# A nanobody against an Actinomadura DUF3024 protein

A tryptophan lies on a strand of our target, the DUF3024 domain-containing protein from an unclassified Actinomadura, with a phenylalanine and leucines nearby and arginines around them. Our binder is a nanobody, numbered sequentially rather than by an antibody scheme. Every complex here is a computed model, and every outcome a prediction rather than a measurement.

Target: MTCGVWTRRTVVGATAVRLRVRTRLGRAVAMRNLRLLEVALIRKGWRCLWFHTPQPRLWVYAGSGAREVGTLVTVRAVRGGWCYYRSSAGLRRPVASCGDVGVAAELLDAHLKARLFPGTFPG

Starting nanobody: QVQLVESGGGLVQAGGSLRLSCAASRSNIRYDVMGWYRQAPGKQRELVADISDGGKTYYADSVKGRFTIARDNAKNTAYLQMNSLKPEDTAVYYCNALKDSPDAYALWGQGTQVTVSS

Modelled complex:
């Protein structure tokens, strides 16, 4: 659970620039880790769609219809490795280390259930 | 009510061309990622191409060099130019708009049939 340890204040200046560059150059790492997460989420019953621009992203959702609510997952470089992030209200929220695909899938499952079934799954 | 309407599908001989259009109504595509997906009978829906709000594009390997995705934000429309069509391109083609603010959601069109005869 190291992905939630650092804040914006902890990672500033040259370190933040280095991590952004590493993320941008790490397209292959992002795709590999998103593919592993995709498998885990499909096993939990979620549907996934890929968006490849501007960076690889995984759209995770439950159902059908013309308008579908879901969550958008990316992979970003952090100090010490790579982490899954989800988008929320224009912010990127850490989920889990890419080394912990099962934990990431569990946390995303809980997040989506709380959003889609708030009376049953507290968020 | 926001809608995406695809047009431009049909029957075409192998080697032919089609241009698909995806017109959005009551919603601005300026900040959206626009994409084209296709689904053949008995197969999963697959990404064909997408284009970011900044104009960066991606193509599936099976269509690279033959298909071109474009956007015209002034006309609120996305396009897929399909050249050198093959029978394996036969599918229903869906337009998608991904909106990421405040929460991410996707809009889908109803689809347009593309049939490529040999």
């Amino acid at each position: 659970m190291t992905c939630g340890v650092w804040t914006r204040r902890t990672v500033v200046g040259a370190t933040a620039v280095r991590l952004r560059v590493r993320t941008r150059l790490g397209r292959a790492v992002a795709m590999r880790n998103l593919r592993l997460l995709e498998v885990a989420l499909i096993r939990k019953g979620w549907r996934c769609l890929w968006f490849h621009t501007p960076q690889p992203r995984l759209w995770v959702y439950a159902g059908s219809g013309a308008r579908e609510v879901g969550t958008l997952v990316t992979v970003r470089a952090v100090r010490g490795g790579w982490c899954y992030y989800r988008s929320s209200a224009g912010l990127r929220r850490p989920v889990a280390s890419c080394g912990d695909v099962g934990v990431a899938a569990e946390l995303l499952d809980a997040h989506l259930k709380a959003r889609l079934f708030p009376g049953t799954f507290p968020g | 009510q926001v809608q995406l309407v695809e047009s431009g599908g049909g029957l075409v001989q192998a080697g032919g061309s089609l241009r698909l259009s995806c017109a959005a109504s009551r919603s601005n595509i300026r900040y959206d990622v626009m994409g084209w997906y296709r689904q053949a009978p008995g197969k999963q829906r697959e990404l064909v191409a997408d284009i970011s709000d900044g104009g960066k594009t991606y193509y599936a390997d099976s269509v690279k060099g033959r298909f071109t995705i474009a956007r015209d934000n002034a006309k609120n429309t996305a396009y897929l130019q399909m050249n050198s069509l093959k029978p394996e391109d036969t599918a229903v083609y869906y337009c998608n708009a991904l909106k990421d603010s405040p929460d991410a959601y996707a809009l889908w069109g109803q689809g347009t049939q593309v049939t490529v005869s040999s």

Each candidate carries mutations to the template, the best binder design so far, and is compared with it.

## D50->S and I51->V

Problem: Are D50->S and I51->V expected to enhance or reduce affinity?

Solution: They are expected to reduce it greatly, and no reliable pose emerges. In CDR2, D50 hydrogen-bonds to the target's T53 and H52 backbone, while I51 only grazes T53. Serine may be too short for those bonds, though the mutations are not separated.

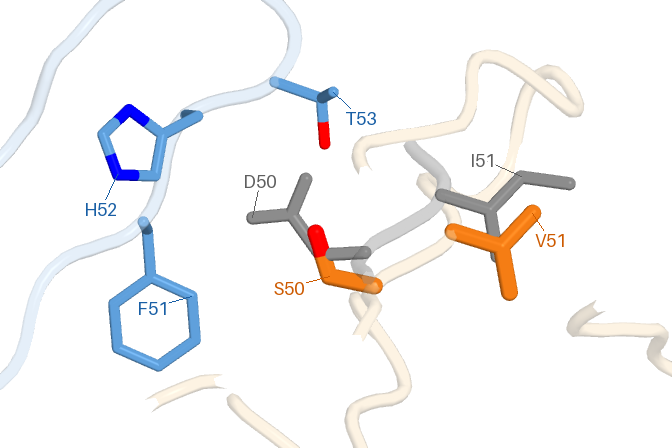
D50->S and I51->V beside target F51, H52 and T53, with old side chains gray, new ones orange and target residues blue. Each close-up shows one of several predicted models, with close polar atoms joined by dashes; some don't hold up in repeat predictions, and the text doesn't count them.

## D50->I and L98->E

Problem: True or false: D50->I with L98->E would cost the binder some binding.

Solution: True, the predicted loss is large and the pose uncertain. Isoleucine cannot make D50's side-chain hydrogen bonds. Glutamate puts charge where CDR3's L98 nestles against the target's hydrophobic F51, W59 and L72. Either could be responsible.

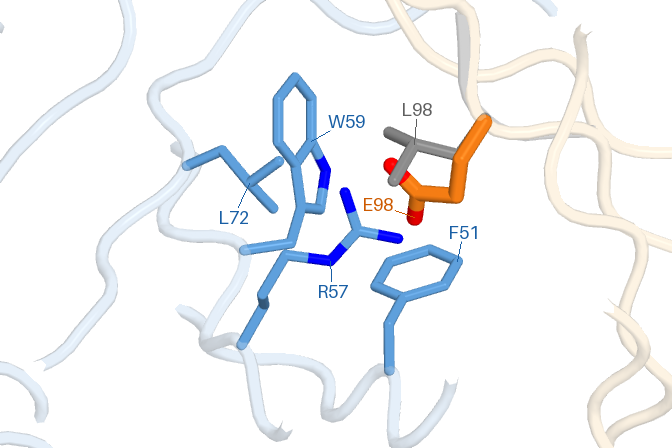
L98->E, overlaid on the template's pose, near target F51, W59 and L72.

## Y58->L and N96->D

Problem: Is the Y58->L, N96->D candidate worse at binding than the template?

Solution: Yes, it is predicted to be far worse, with no dependable pose. CDR2's Y58 rests against the target's H52, and CDR3's N96 against its F51. Losing the ring or placing charge beside phenylalanine could each hurt.

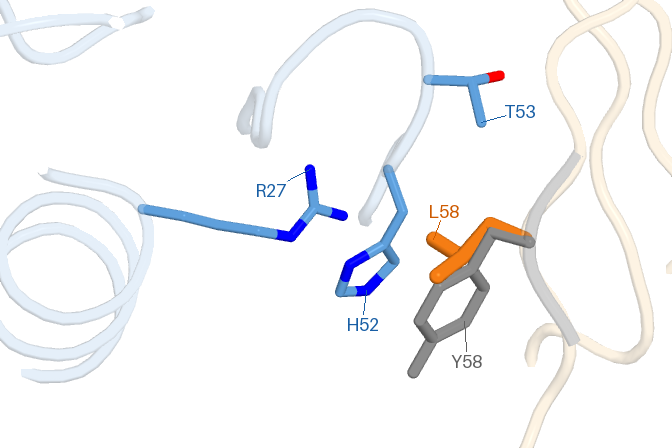
Y58->L, overlaid on the template's pose, near target R27, H52 and T53.

## P102->D

Problem: Where does P102->D stand relative to the template?

Solution: Level, by prediction. Proline and aspartate at this CDR3 position both bond backbone to backbone with the target's A89, which probably explains why the side chain matters little.

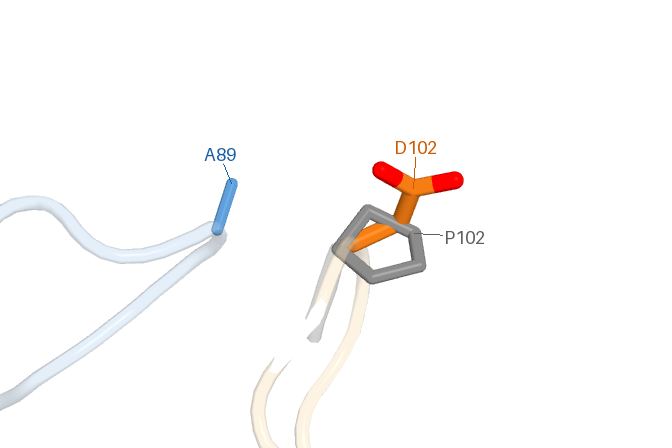
P102->D beside target A89.

## T57->Q

Problem: Gain, loss or no change from T57->Q?

Solution: No change is predicted. Either residue at this CDR2 position merely brushes the target's T53. The binder's D100 and A104 gain contact with target L72, without evident benefit.

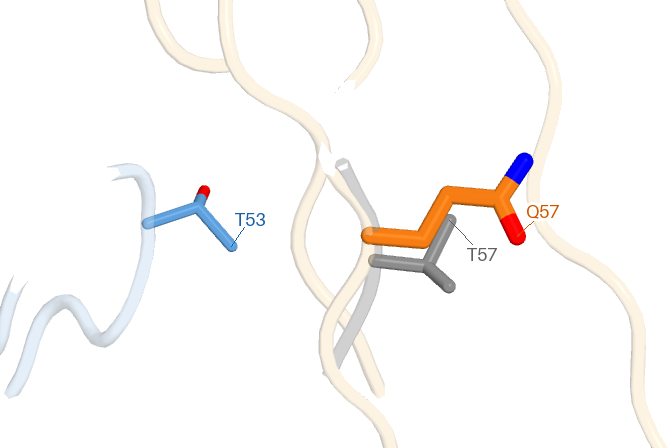
T57->Q beside target T53.

## L98->F

Problem: Can you tell whether L98->F damages the interface?

Solution: Predicted binding holds. Phenylalanine meets the target's F51, W59 and L72 as leucine does, suggesting room for a larger hydrophobe. Elsewhere, N96 loses contact with target F51, and P102 its bond to target A89.

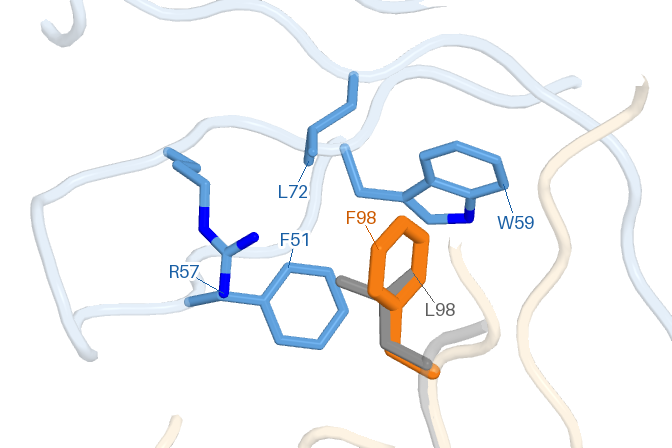
L98->F among target F51, W59 and L72.

## D50->E and D100->F

Problem: Should D50->E with D100->F enhance or reduce affinity?

Solution: It is expected to do neither. Glutamate keeps the carboxylate and bonds to the target's H52 and T53 backbone, although binder S52 loses its bond to T53. In CDR3, F100 leans on target L72, which aspartate only skims.

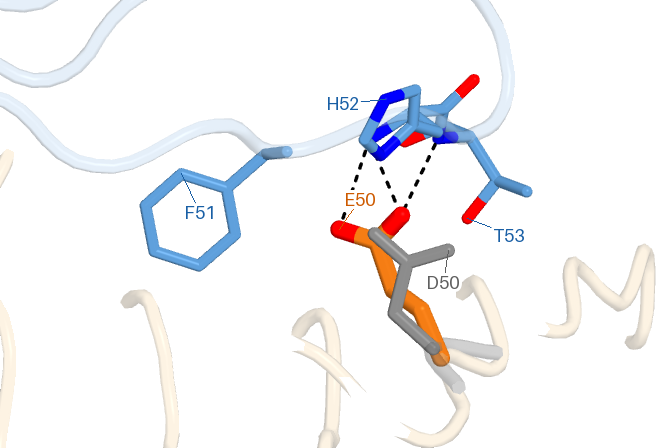
D50->E beside target F51, H52 and T53.

## D100->G and A104->T

Problem: True or false: D100->G with A104->T would weaken binding.

Solution: False, predicted binding is retained. Glycine gives up faint contacts with the target's R57, L72 and S87, while T104 in CDR3 keeps target W59 and adds L72. L98 slips off W59 and P102 loses its bond to target A89, so gains and losses may cancel.

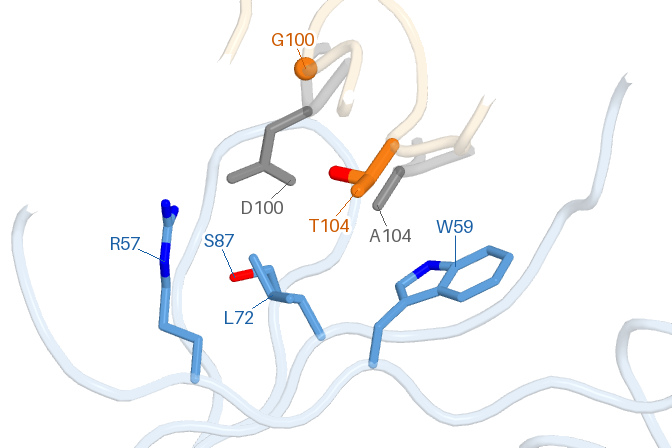
A104->T and D100->G near target R57, W59, L72 and S87.

## S52->L and L98->F

Problem: Does the S52->L, L98->F candidate bind worse than the template?

Solution: Yes, it is predicted to be worse, and its pose is unsettled. L98->F alone is tolerated, so suspicion falls on S52->L. This small CDR2 serine sits against the target's T53 and bonds to it through its backbone; leucine may crowd that fit.

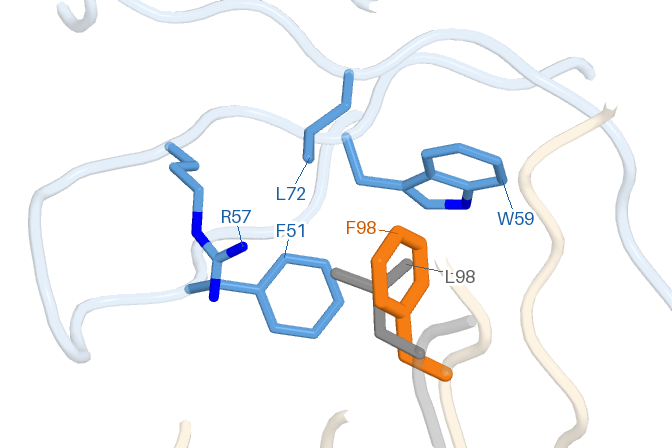
L98->F near target F51, W59 and L72.

## D103->N and A106->D

Problem: Where would you place D103->N with A106->D relative to the template?

Solution: Far behind in predicted binding, with no trustworthy pose. In CDR3, D103 lightly touches the target's S88, A89 and R115, while A106 lies against target W59 and pairs with the E68 backbone. Aspartate at 106 may be repelled by E68, but removing the charge near R115 could also contribute.

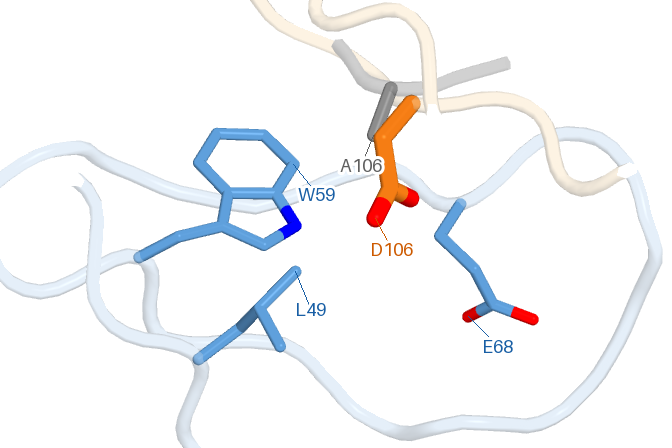
A106->D near target L49, W59 and E68.

## Y58->D

Problem: Does Y58->D bring a gain, a loss or no change?

Solution: No change, by prediction. Aspartate keeps tyrosine's contact with the target's H52, hydrogen-bonds to it and forms a salt bridge with target R27. These polar interactions may compensate for the missing ring.

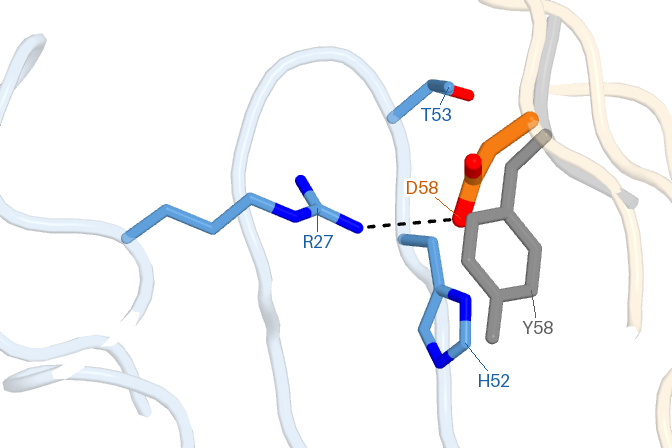
Y58->D near target R27, H52 and T53.

## D50->L

Problem: Would you say D50->L damages the interface?

Solution: Yes, predicted binding suffers badly and no credible pose remains. Here position 50 changes alone. Candidates with serine, isoleucine or leucine there all fall far behind, while the one with glutamate holds, suggesting that the target's H52–T53 loop wants a carboxylate to accept its hydrogen bonds.

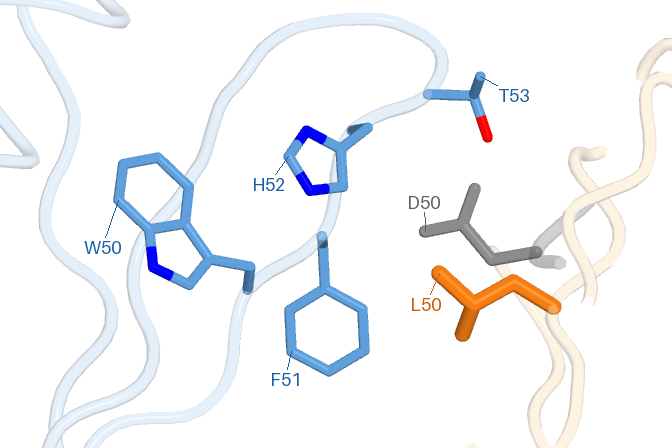
D50->L near target W50, F51, H52 and T53.

## A106->L

Problem: Is A106->L expected to be affinity-enhancing or affinity-reducing?

Solution: Strongly enhancing, by prediction. Leucine keeps alanine's contact with the target's W59 and backbone bond with E68, and also reaches target F51. It probably fills space beside the aromatic rings that alanine leaves empty. Binder D50 also settles against target H52. This candidate becomes the template.

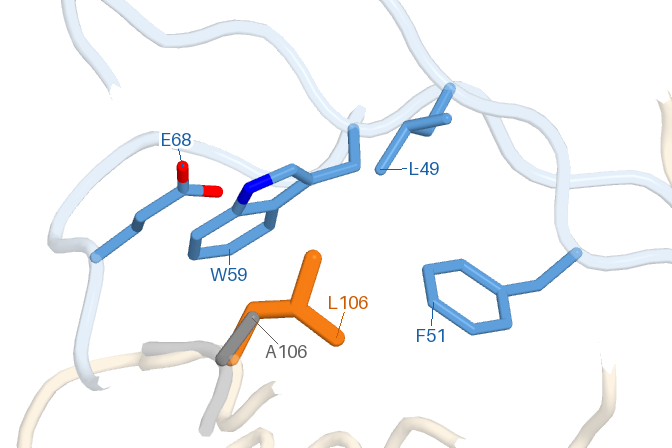
A106->L among target L49, F51, W59 and E68.

## K56->D

Problem: True or false: K56->D would cost some binding.

Solution: False, binding is predicted to hold. Aspartate removes a positive CDR2 charge near the target's R27, but loses lysine's hydrogen bond to the target's P54 backbone. Both residues touch target T53 and P54, so this may be an even trade.

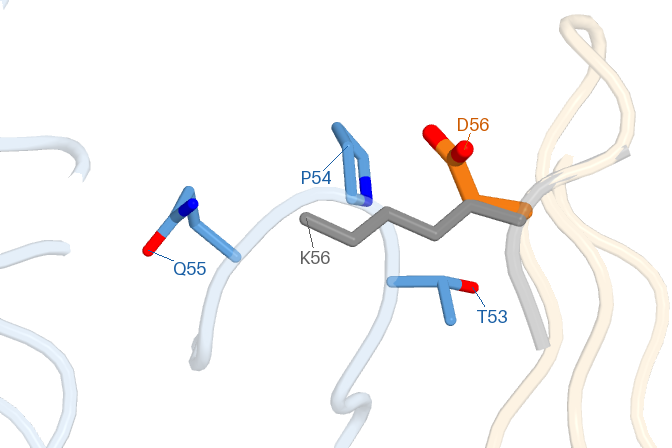
K56->D near target T53, P54 and Q55.

## Y58->S and L107->W

Problem: Is the Y58->S, L107->W candidate a worse binder than the template?

Solution: Yes, it is predicted to be worse. Serine only brushes the target's H52, where tyrosine sits firmly. In CDR3, L107 lies against target R67, whereas tryptophan finds no stable contact. We cannot apportion the loss between them.

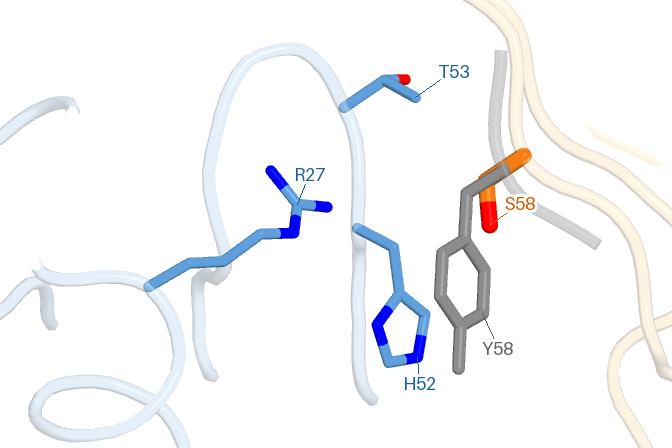
Y58->S near target R27, H52 and T53.

## A104->P and L106->S

Problem: How does A104->P with L106->S rank against the template?

Solution: Far behind, by prediction, with no convincing pose. A104 touches the target's W59 and bonds through its backbone to target R115; proline restricts that backbone and removes its NH. Serine gives up leucine's hydrophobic bulk against target F51 and W59. This candidate alone cannot distinguish the two effects.

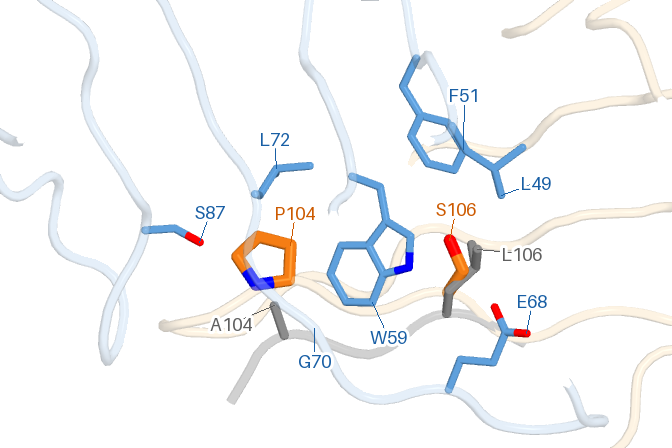
A104->P and L106->S, overlaid on the template's pose, near target F51, W59, E68 and G70.

## L98->M and S101->Q

Problem: Gain, loss or no change from L98->M with S101->Q?

Solution: The model predicts no change. Methionine, still hydrophobic, keeps the target's F51 and W59 but lets go of L72. In CDR3, S101 has no lasting target contact, and glutamine only skims the target's A89 and G90.

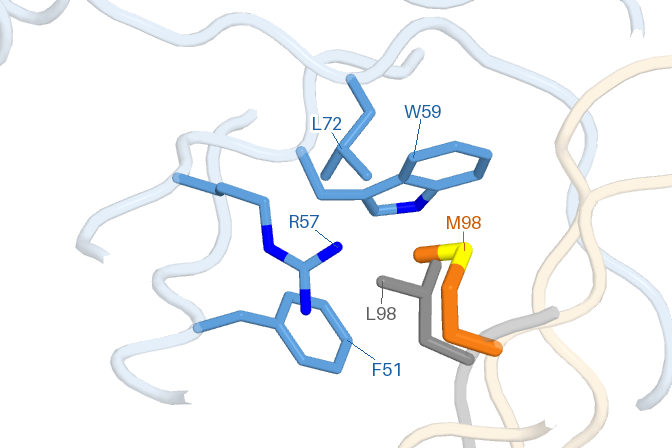
L98->M near target F51, W59 and L72.

## R30->I and L106->S

Problem: Can you tell whether R30->I with L106->S damages the interface?

Solution: It is predicted to improve binding, and this candidate becomes the template. Serine loses the target's F51 but hydrogen-bonds to W59, staying against it and keeping the E68 backbone bond. A104 gains a backbone bond with target G70 and P102 meets target A89, while K56 loses its bond to target P54 and W108 its contact with target E68.

Neither residue at CDR1 position 30 steadily touches the target, so contacts do not explain its role, and neither mutation can take sole credit. Since serine is tolerated here, proline is the likelier cause of the earlier loss with A104->P and L106->S.

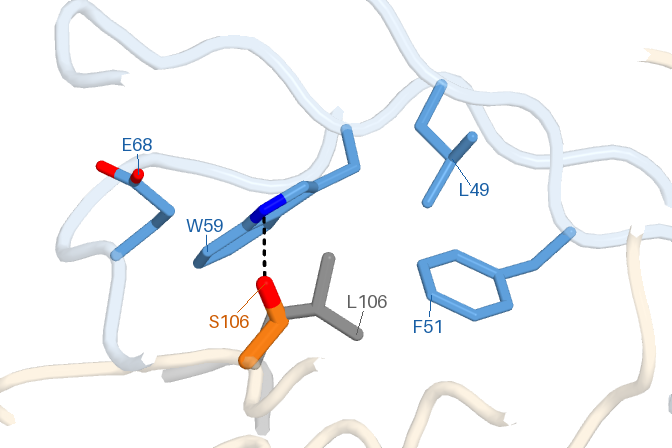
L106->S near target L49, F51, W59 and E68.

## The final design

The best design carries R30->I and A106->S relative to the start. It is predicted to bind far better, with a confidently modelled interface.

Final nanobody: QVQLVESGGGLVQAGGSLRLSCAASRSNIIYDVMGWYRQAPGKQRELVADISDGGKTYYADSVKGRFTIARDNAKNTAYLQMNSLKPEDTAVYYCNALKDSPDAYSLWGQGTQVTVSS

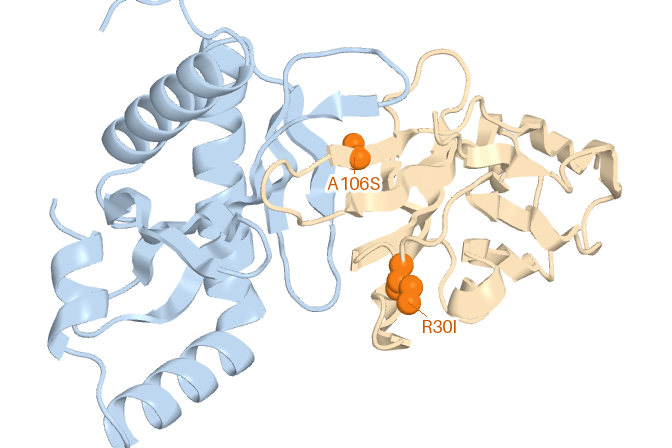
The final complex, with the target pale blue, the binder pale orange and side chains that differ from the start as orange spheres.

## What this target wants

The predictions favor a binder that covers the target's F51, W59 and L72 with a hydrophobic residue at 98: leucine, phenylalanine or methionine. At 106, beside target W59, leucine improves on alanine, and hydrogen-bonding serine does better still when accompanied by I30. Backbone bonds from binder 104, 106 and 108 to target G70, E68 and A66 align the chains. Framework Y37 and W108 cover target L49, and D103 forms a salt bridge with target R115.

At the target's H52–T53 loop, the predictions favor a carboxylate at binder position 50, a small residue at 52, and tyrosine or aspartate at 58. Positions 56, 57 and 100 to 102 tolerate the changes tried.

The clearest thing to avoid is an aliphatic side chain at 50. Leucine at 52 and proline at 104 are probable liabilities. Acids at 96, 98 or 106, asparagine at 103, leucine or serine at 58 and tryptophan at 107 also accompany predicted losses, though each appears only alongside another mutation.